The target is the transcriptional antiterminator Rof from Pleurocapsales: MSNYTPVSCELYDHLEAIATLKQECSLTYKQENGQWAKARGKIVDVYAADGADWCKLSDDTVIRLDQIEDFESN

The starting binder is a nanobody: QVQLVESGGGLVQPGGSLRLSCAASGFTLSKAINYWVRQAPGKGPEWLSHMSRSGYIVKYTDSVKGRFTISRDNAKNTLYLQMNSLKPDDTAVYYCVALDVDNGLREYWGQGTQVTVSS

The predicted pose of the binder on its target:
Amino acid sequence: MSNYTPVSCELYDHLEAIATLKQECSLTYKQENGQWAKARGKIVDVYAADGADWCKLSDDTVIRLDQIEDFESN
Amino acid sequence: QVQLVESGGGLVQPGGSLRLSCAASGFTLSKAINYWVRQAPGKGPEWLSHMSRSGYIVKYTDSVKGRFTISRDNAKNTLYLQMNSLKPDDTAVYYCVALDVDNGLREYWGQGTQVTVSS
Repeated sequence: MSNYTPVSCELYDHLEAIATLKQECSLTYKQENGQWAKARGKIVDVYAADGADWCKLSDDTVIRLDQIEDFESN
Repeated sequence: QVQLVESGGGLVQPGGSLRLSCAASGFTLSKAINYWVRQAPGKGPEWLSHMSRSGYIVKYTDSVKGRFTISRDNAKNTLYLQMNSLKPDDTAVYYCVALDVDNGLREYWGQGTQVTVSS
């Protein structure tokens, strides 16, 4: 696992708000192999583990917050 | 036709500053993830900084953090890179890249602008 760089409080709080409001969102993120990916769904959890912050989507996709490069919500 | 055109490159002494511009036509920059990438001679591309569609996410690679600032003027459909405290290692061709999230993550690249930092 690469070293985690904490994301801004503004981004963290925005993702938690999206999760709390149960909004559908699209996340564009960079995978560990350097390739871009998209995920769409609701954020069901935003949490800290293993020295990093994570979000989990309704399809069980787990993304480390510093991998997120773009998002859009309803 | 999507077109990205970089400008503002040139020769500058160490410690100097340059501001790069990337004017887009044929699509709206704020509908794409916008990147600055550079390529030095004999090296692969290095992603320097990006800005999300909304602007909520702005990131920098460690080698430029604190020296370079990405910004975007949505009214002018133009992306900028303010480069301060330039070093010889910053010598490269600098590219503007737009990643079209709604079109299969397609990348559109400019032709690049040369930055040379030398005394």

The site on Rof centers on strands carrying T28, W36, K38 and the largely acidic stretch E69, D70, F71 and E72. Nearby are E10, L11, H14 and D66 in helices, and I68 in a loop. The nanobody meets this surface with its three binding loops, CDR1 to CDR3. Residues are numbered sequentially along each chain, without an antibody numbering scheme.

Every structure and outcome here is a computed prediction, with no experiment behind it. Each design makes one replacement in the baseline, which is the best binder so far.

Q: What does S54N do in the binder's CDR2?

A: It is predicted to improve binding. Serine only grazes target D70, whereas asparagine forms a hydrogen bond to the backbone of target F71. The longer reach of the amide probably explains the gain, which comes even though binder Y35 stops packing against target W36. N54 joins the baseline.

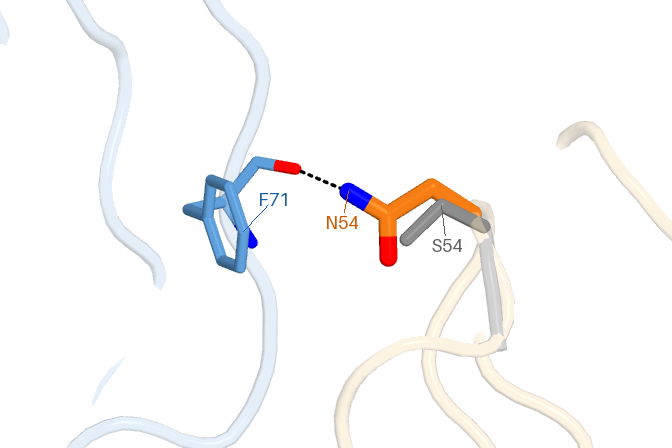
S54N beside target F71, with the old side chain in gray, the new one in orange and the target in blue. Here and below, any dashes link polar atoms that lie close in one sampled model; a bond that most other predictions lack is treated as absent in the text.

Q: How does I57R, further along CDR2, fare?

A: Predicted affinity is higher, and R57 is carried forward. Isoleucine lies against target L11, I68, E69 and F71. Arginine keeps the L11 and E69 contacts and hydrogen bonds to the backbone of target D66 and I68, a plausible use of its long stem and polar tip.

Its neighbors adjust too, and may contribute. Binder Y35 regains target W36 and bonds to target E69, while binder H50 moves its bond to the E69 backbone. Binder I33 loses W36, and binder K59 loses its bond to D66.

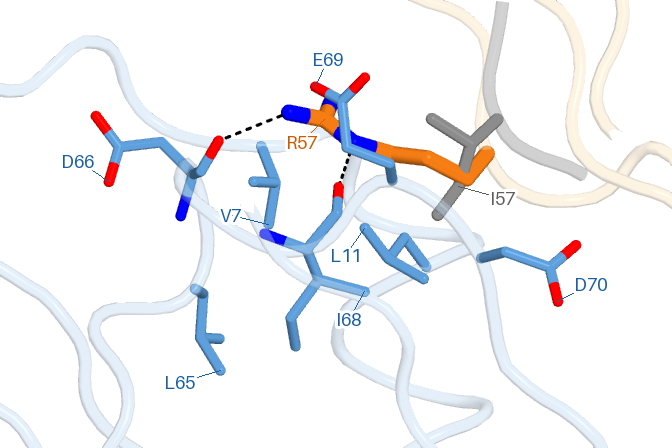
I57R among target residues including L11, D66, I68 and E69.

Q: What happens with Y35V in CDR1?

A: The modelled interface deteriorates. Tyrosine rests against target W36 and hydrogen bonds to both W36 and E69, but valine, short and without a hydroxyl, makes no lasting contact. Binder I33 and H50 pick up contacts with W36, apparently without making up the loss. The baseline keeps Y35.

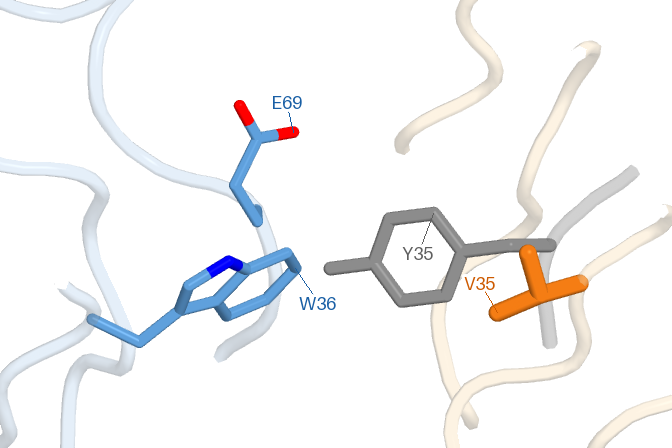
Y35V with target W36 and E69.

Q: Does V101P in CDR3 make a difference?

A: Predicted affinity is about the same, so V101 stays. Both residues hydrogen bond to target K38 through their own backbone. Proline retains the carbonyl that can accept such a bond, which may be why it is tolerated.

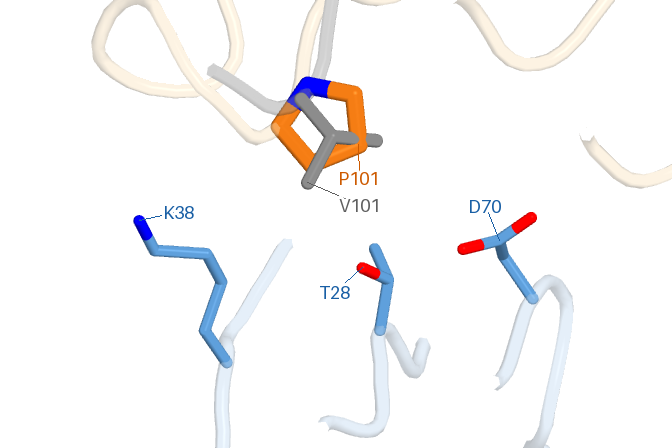
V101P near target T28, K38 and D70.

Q: What about isoleucine in CDR1, with Y35I?

A: This replacement is predicted to impair binding and is dropped. Isoleucine still reaches target W36, but it cannot form tyrosine's hydrogen bonds to W36 and E69. Binder N54 also loses its hold on target F71. Hydrophobic contact alone seems insufficient at position 35.

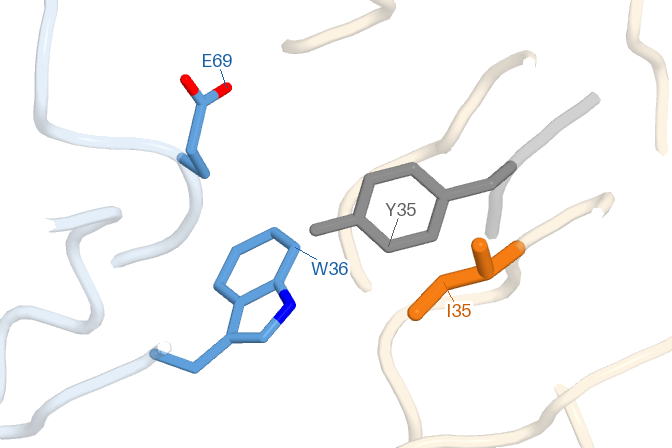
Y35I with target W36 and E69.

Q: What comes of exchanging one positive residue for another in CDR2, with R53K?

A: Predicted affinity is much lower. R53 lies against target D70 and E72, forms salt bridges with both, and bonds to D70 through its backbone. With lysine, the binder cannot be placed reliably, so there are no new contacts to compare. Arginine's broad guanidinium group may span the acidic pair in a way that a single amine cannot. R53 remains.

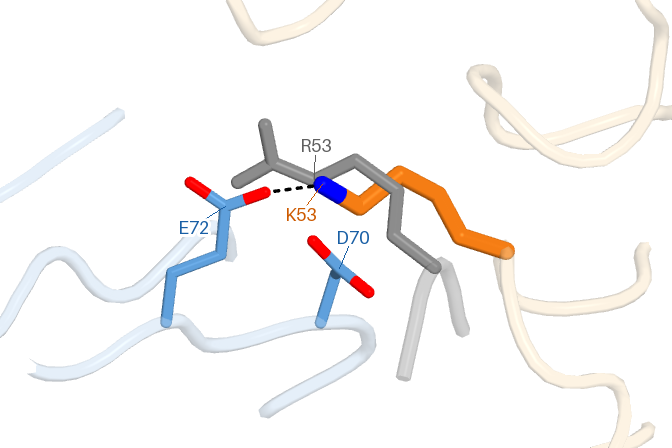
R53K with target D70 and E72.

Q: How does a larger ring in CDR2, Y56W, turn out?

A: The modelled interface deteriorates, leaving the baseline as it is. Tyrosine contacts target E10, H14 and F71, while tryptophan keeps only H14 and F71. Binder N54 and R57 also lose packing, against target F71 and E69 respectively. The bulkier ring may unsettle CDR2, outweighing the contacts that CDR3 gains with target W36 and A37.

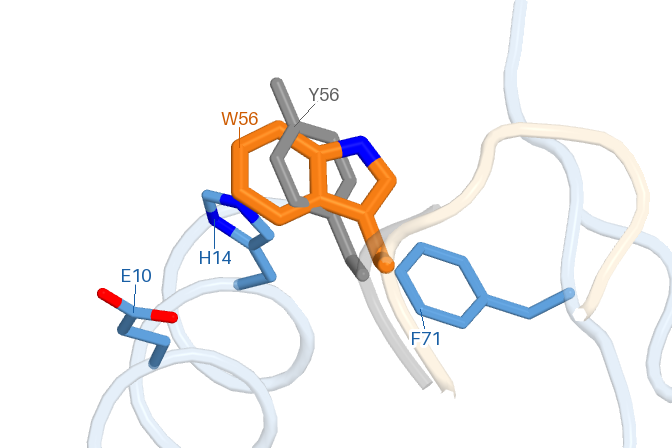
Y56W with target E10, H14 and F71.

Q: And a branched side chain at the same position, Y56I?

A: The modelled interface improves greatly, and I56 enters the baseline. Isoleucine keeps tyrosine's contacts with target E10, H14 and F71 and adds target L11. A compact hydrophobic side chain seems to fit between helix and strand better than either aromatic ring.

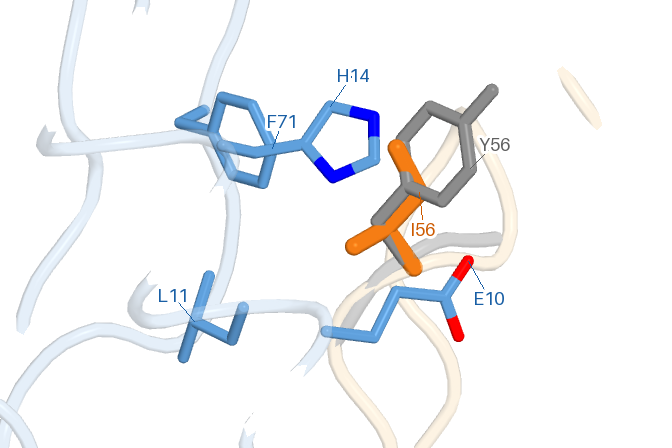
Y56I with target E10, L11, H14 and F71.

Q: What is the effect of S52A in CDR2?

A: It is predicted to impair binding severely, so S52 stays. Alanine sits against target D70 just as serine does, and the losses appear next door: binder R53 stops packing against target E72, and binder N54 loses both its bond and its packing with target F71. The serine hydroxyl may help hold the loop in shape for these neighbors.

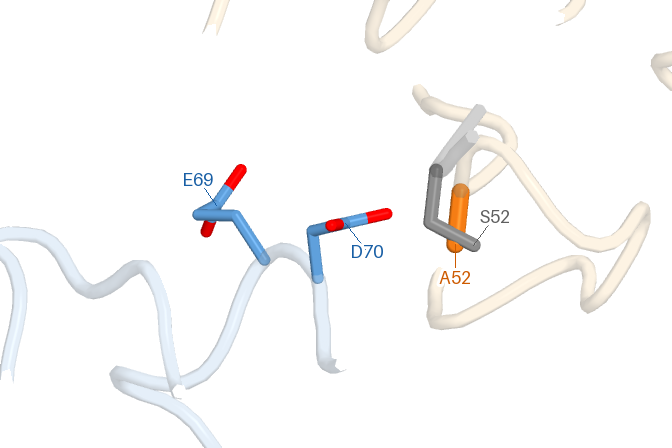
S52A with target E69 and D70.

Q: Does S30N in CDR1 change anything?

A: Predicted binding is essentially unchanged. Neither serine nor asparagine engages the target steadily, so there is little at the interface to gain or lose. The baseline keeps S30.

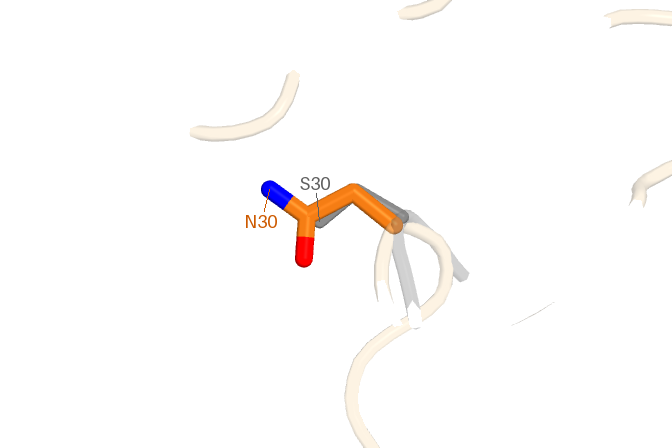
S30N, with no target residue close enough to be drawn.

Q: What follows from E107L in CDR3?

A: Predicted affinity is far lower, and the design is set aside. Glutamate only brushes target W36, yet with leucine no dependable binding arrangement emerges. So faint a contact does not explain the result; an effect on the shape of CDR3 is one possibility.

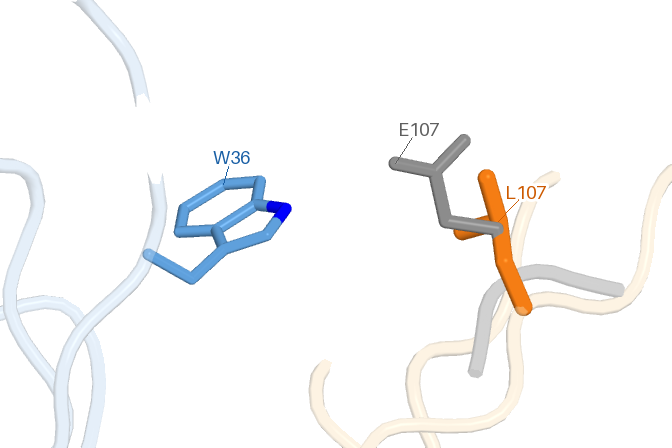
E107L laid onto the earlier design's pose, beside target W36.

Q: How does I33R in CDR1 fare?

A: The modelled interface deteriorates sharply. Isoleucine nestles against target T28 and D70, whereas the arginine design has no trustworthy placement on Rof. Although acidic target residues are close by, a long charged side chain probably does not fit the space that isoleucine fills. I33 is retained.

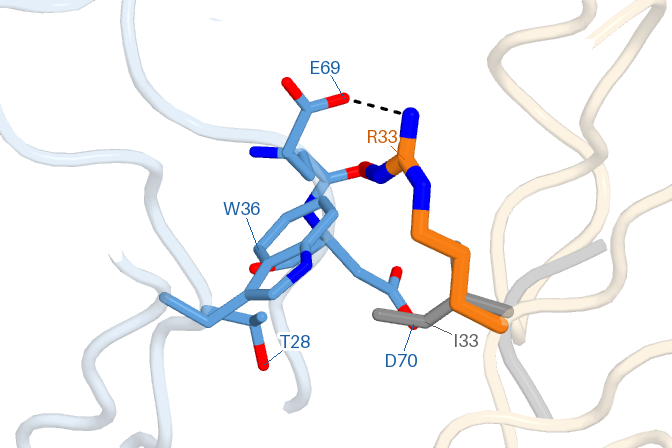
I33R with target T28, W36, E69 and D70.

Q: What does V58I do in CDR2?

A: Predicted affinity holds level, and V58 stays. Although it directly follows binder I56 and R57, this position makes no persistent target contact as either valine or isoleucine.

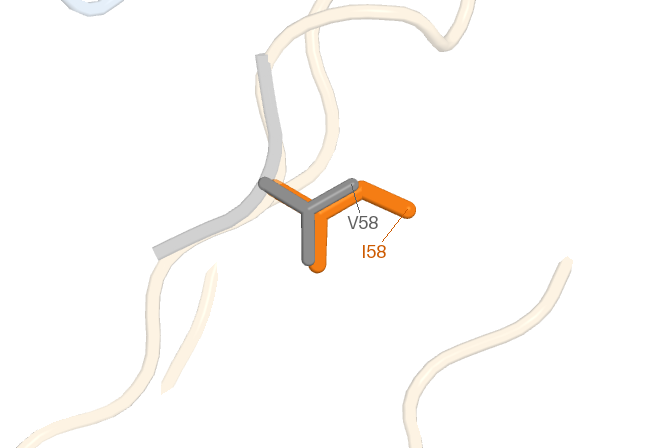
V58I, with no target residue near enough to show.

Q: What about a neutral amide in CDR2, with R53N?

A: This replacement is predicted to impair binding greatly and is not kept. Asparagine cannot reproduce arginine's salt bridges to target D70 and E72, and the binder's position becomes uncertain. Together with the lysine result, this suggests that the site needs arginine's shape and reach, with positive charge alone falling short.

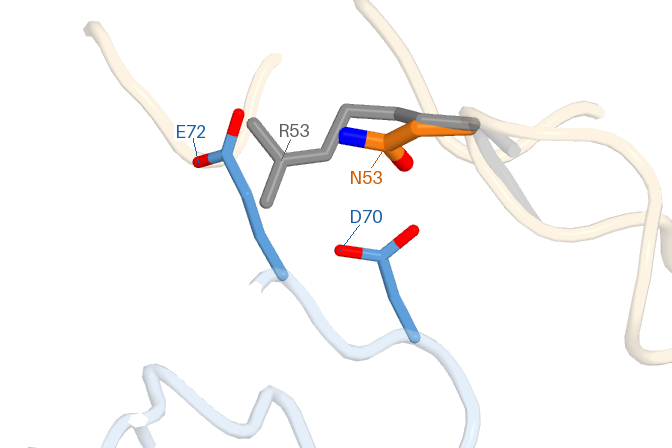
R53N laid onto the earlier design's pose, with target D70 and E72.

Q: What happens with R106Y in CDR3?

A: The modelled interface is about as good as before. The chemical change is considerable, but neither side chain has a stable contact with the target. R106 remains in the baseline.

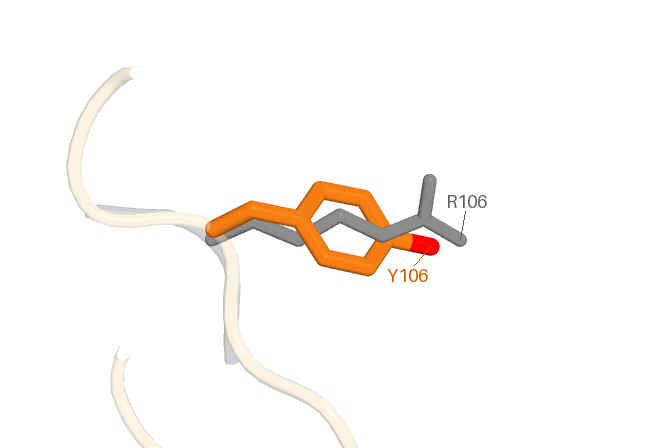
R106Y, with no target residue within drawing range.

Q: Does adding a negative charge to CDR3 with N103E matter?

A: Predicted affinity hardly moves, so N103 stays. Neither residue holds a contact with Rof. Binder V101 gains packing against target K38, and binder L105 against target A37, with no clear overall benefit.

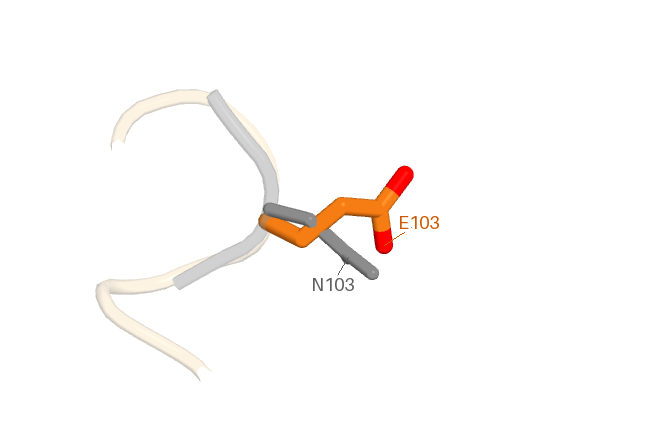
N103E, with no target residue close enough to appear.

Q: How does Y35W in CDR1 turn out?

A: Predicted affinity is much lower, and Y35 is kept. Tryptophan still meets target W36 but loses tyrosine's packing and hydrogen bond with target E69. Binder W47 and L99 also lose W36, and binder I33 loses target T28, which suggests crowding by the larger ring. New polar links from binder H50, R57 and K59 to E69 do not appear to compensate.

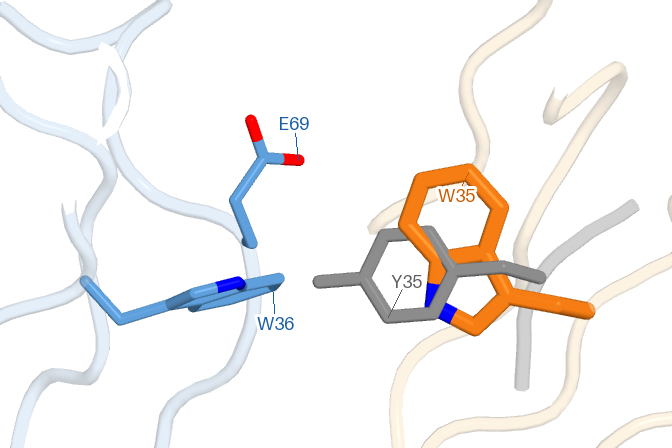
Y35W with target W36 and E69.

Q: What does moving a side-chain branch in CDR2 do, with I56L?

A: It is predicted to impair binding, so the baseline keeps I56. Leucine preserves the contacts with target E10, H14 and F71 but misses L11, as tyrosine and tryptophan do. Since leucine and isoleucine are isomers, shape is the likely difference.

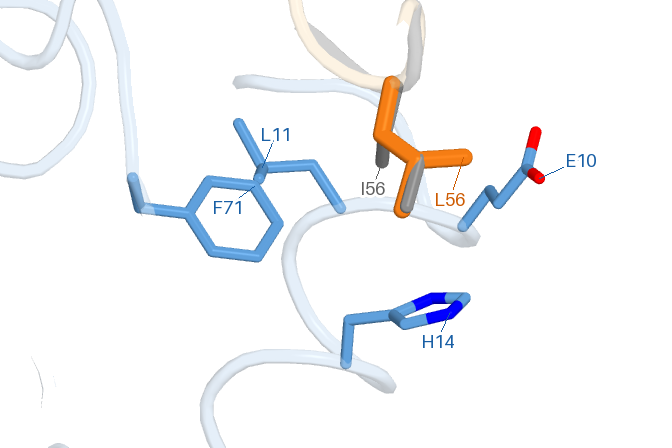
I56L with target E10, L11, H14 and F71.

The best design overall carries S54N, Y56I and I57R. Its predicted affinity is much higher than that of the starting nanobody, and its interface is modelled with confidence.

Its sequence is: QVQLVESGGGLVQPGGSLRLSCAASGFTLSKAINYWVRQAPGKGPEWLSHMSRNGIRVKYTDSVKGRFTISRDNAKNTLYLQMNSLKPDDTAVYYCVALDVDNGLREYWGQGTQVTVSS

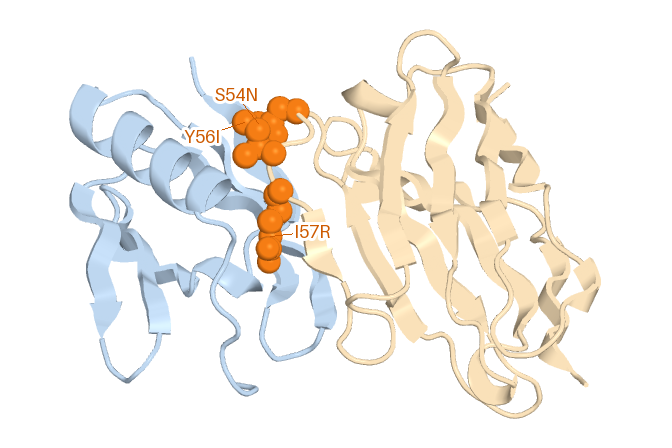
The whole final complex, with the target in pale blue, the binder in pale orange and the side chains that differ from the start as orange spheres.

Against Rof, the predictions favor a binder whose CDR2 closely follows the target stretch from D66 to E72. That means arginine at binder position 53 for the acidic pair D70 and E72, with serine at 52 apparently supporting the loop. It also means side chains that can hydrogen bond to the target's backbone: asparagine at 54 for F71, and arginine at 57 for D66 and I68. At 56 they favor isoleucine, the only residue tried there that reaches target L11 as well as E10, H14 and F71.

Elsewhere, they favor a compact hydrophobic residue at binder position 33, against target T28 and D70, and tyrosine at 35, which both packs against target W36 and bonds to E69. Binder L99, L105 and framework W47 also gather around W36, while the backbone at 101 holds target K38.

The replacements tried at binder positions 30, 58, 101, 103 and 106 make little predicted difference. The predictions argue against lysine or asparagine at 53, alanine at 52, aromatic rings or leucine at 56, arginine at 33, and valine, isoleucine or tryptophan at 35. They also disfavor leucine at 107, even though the glutamate there scarcely meets the target.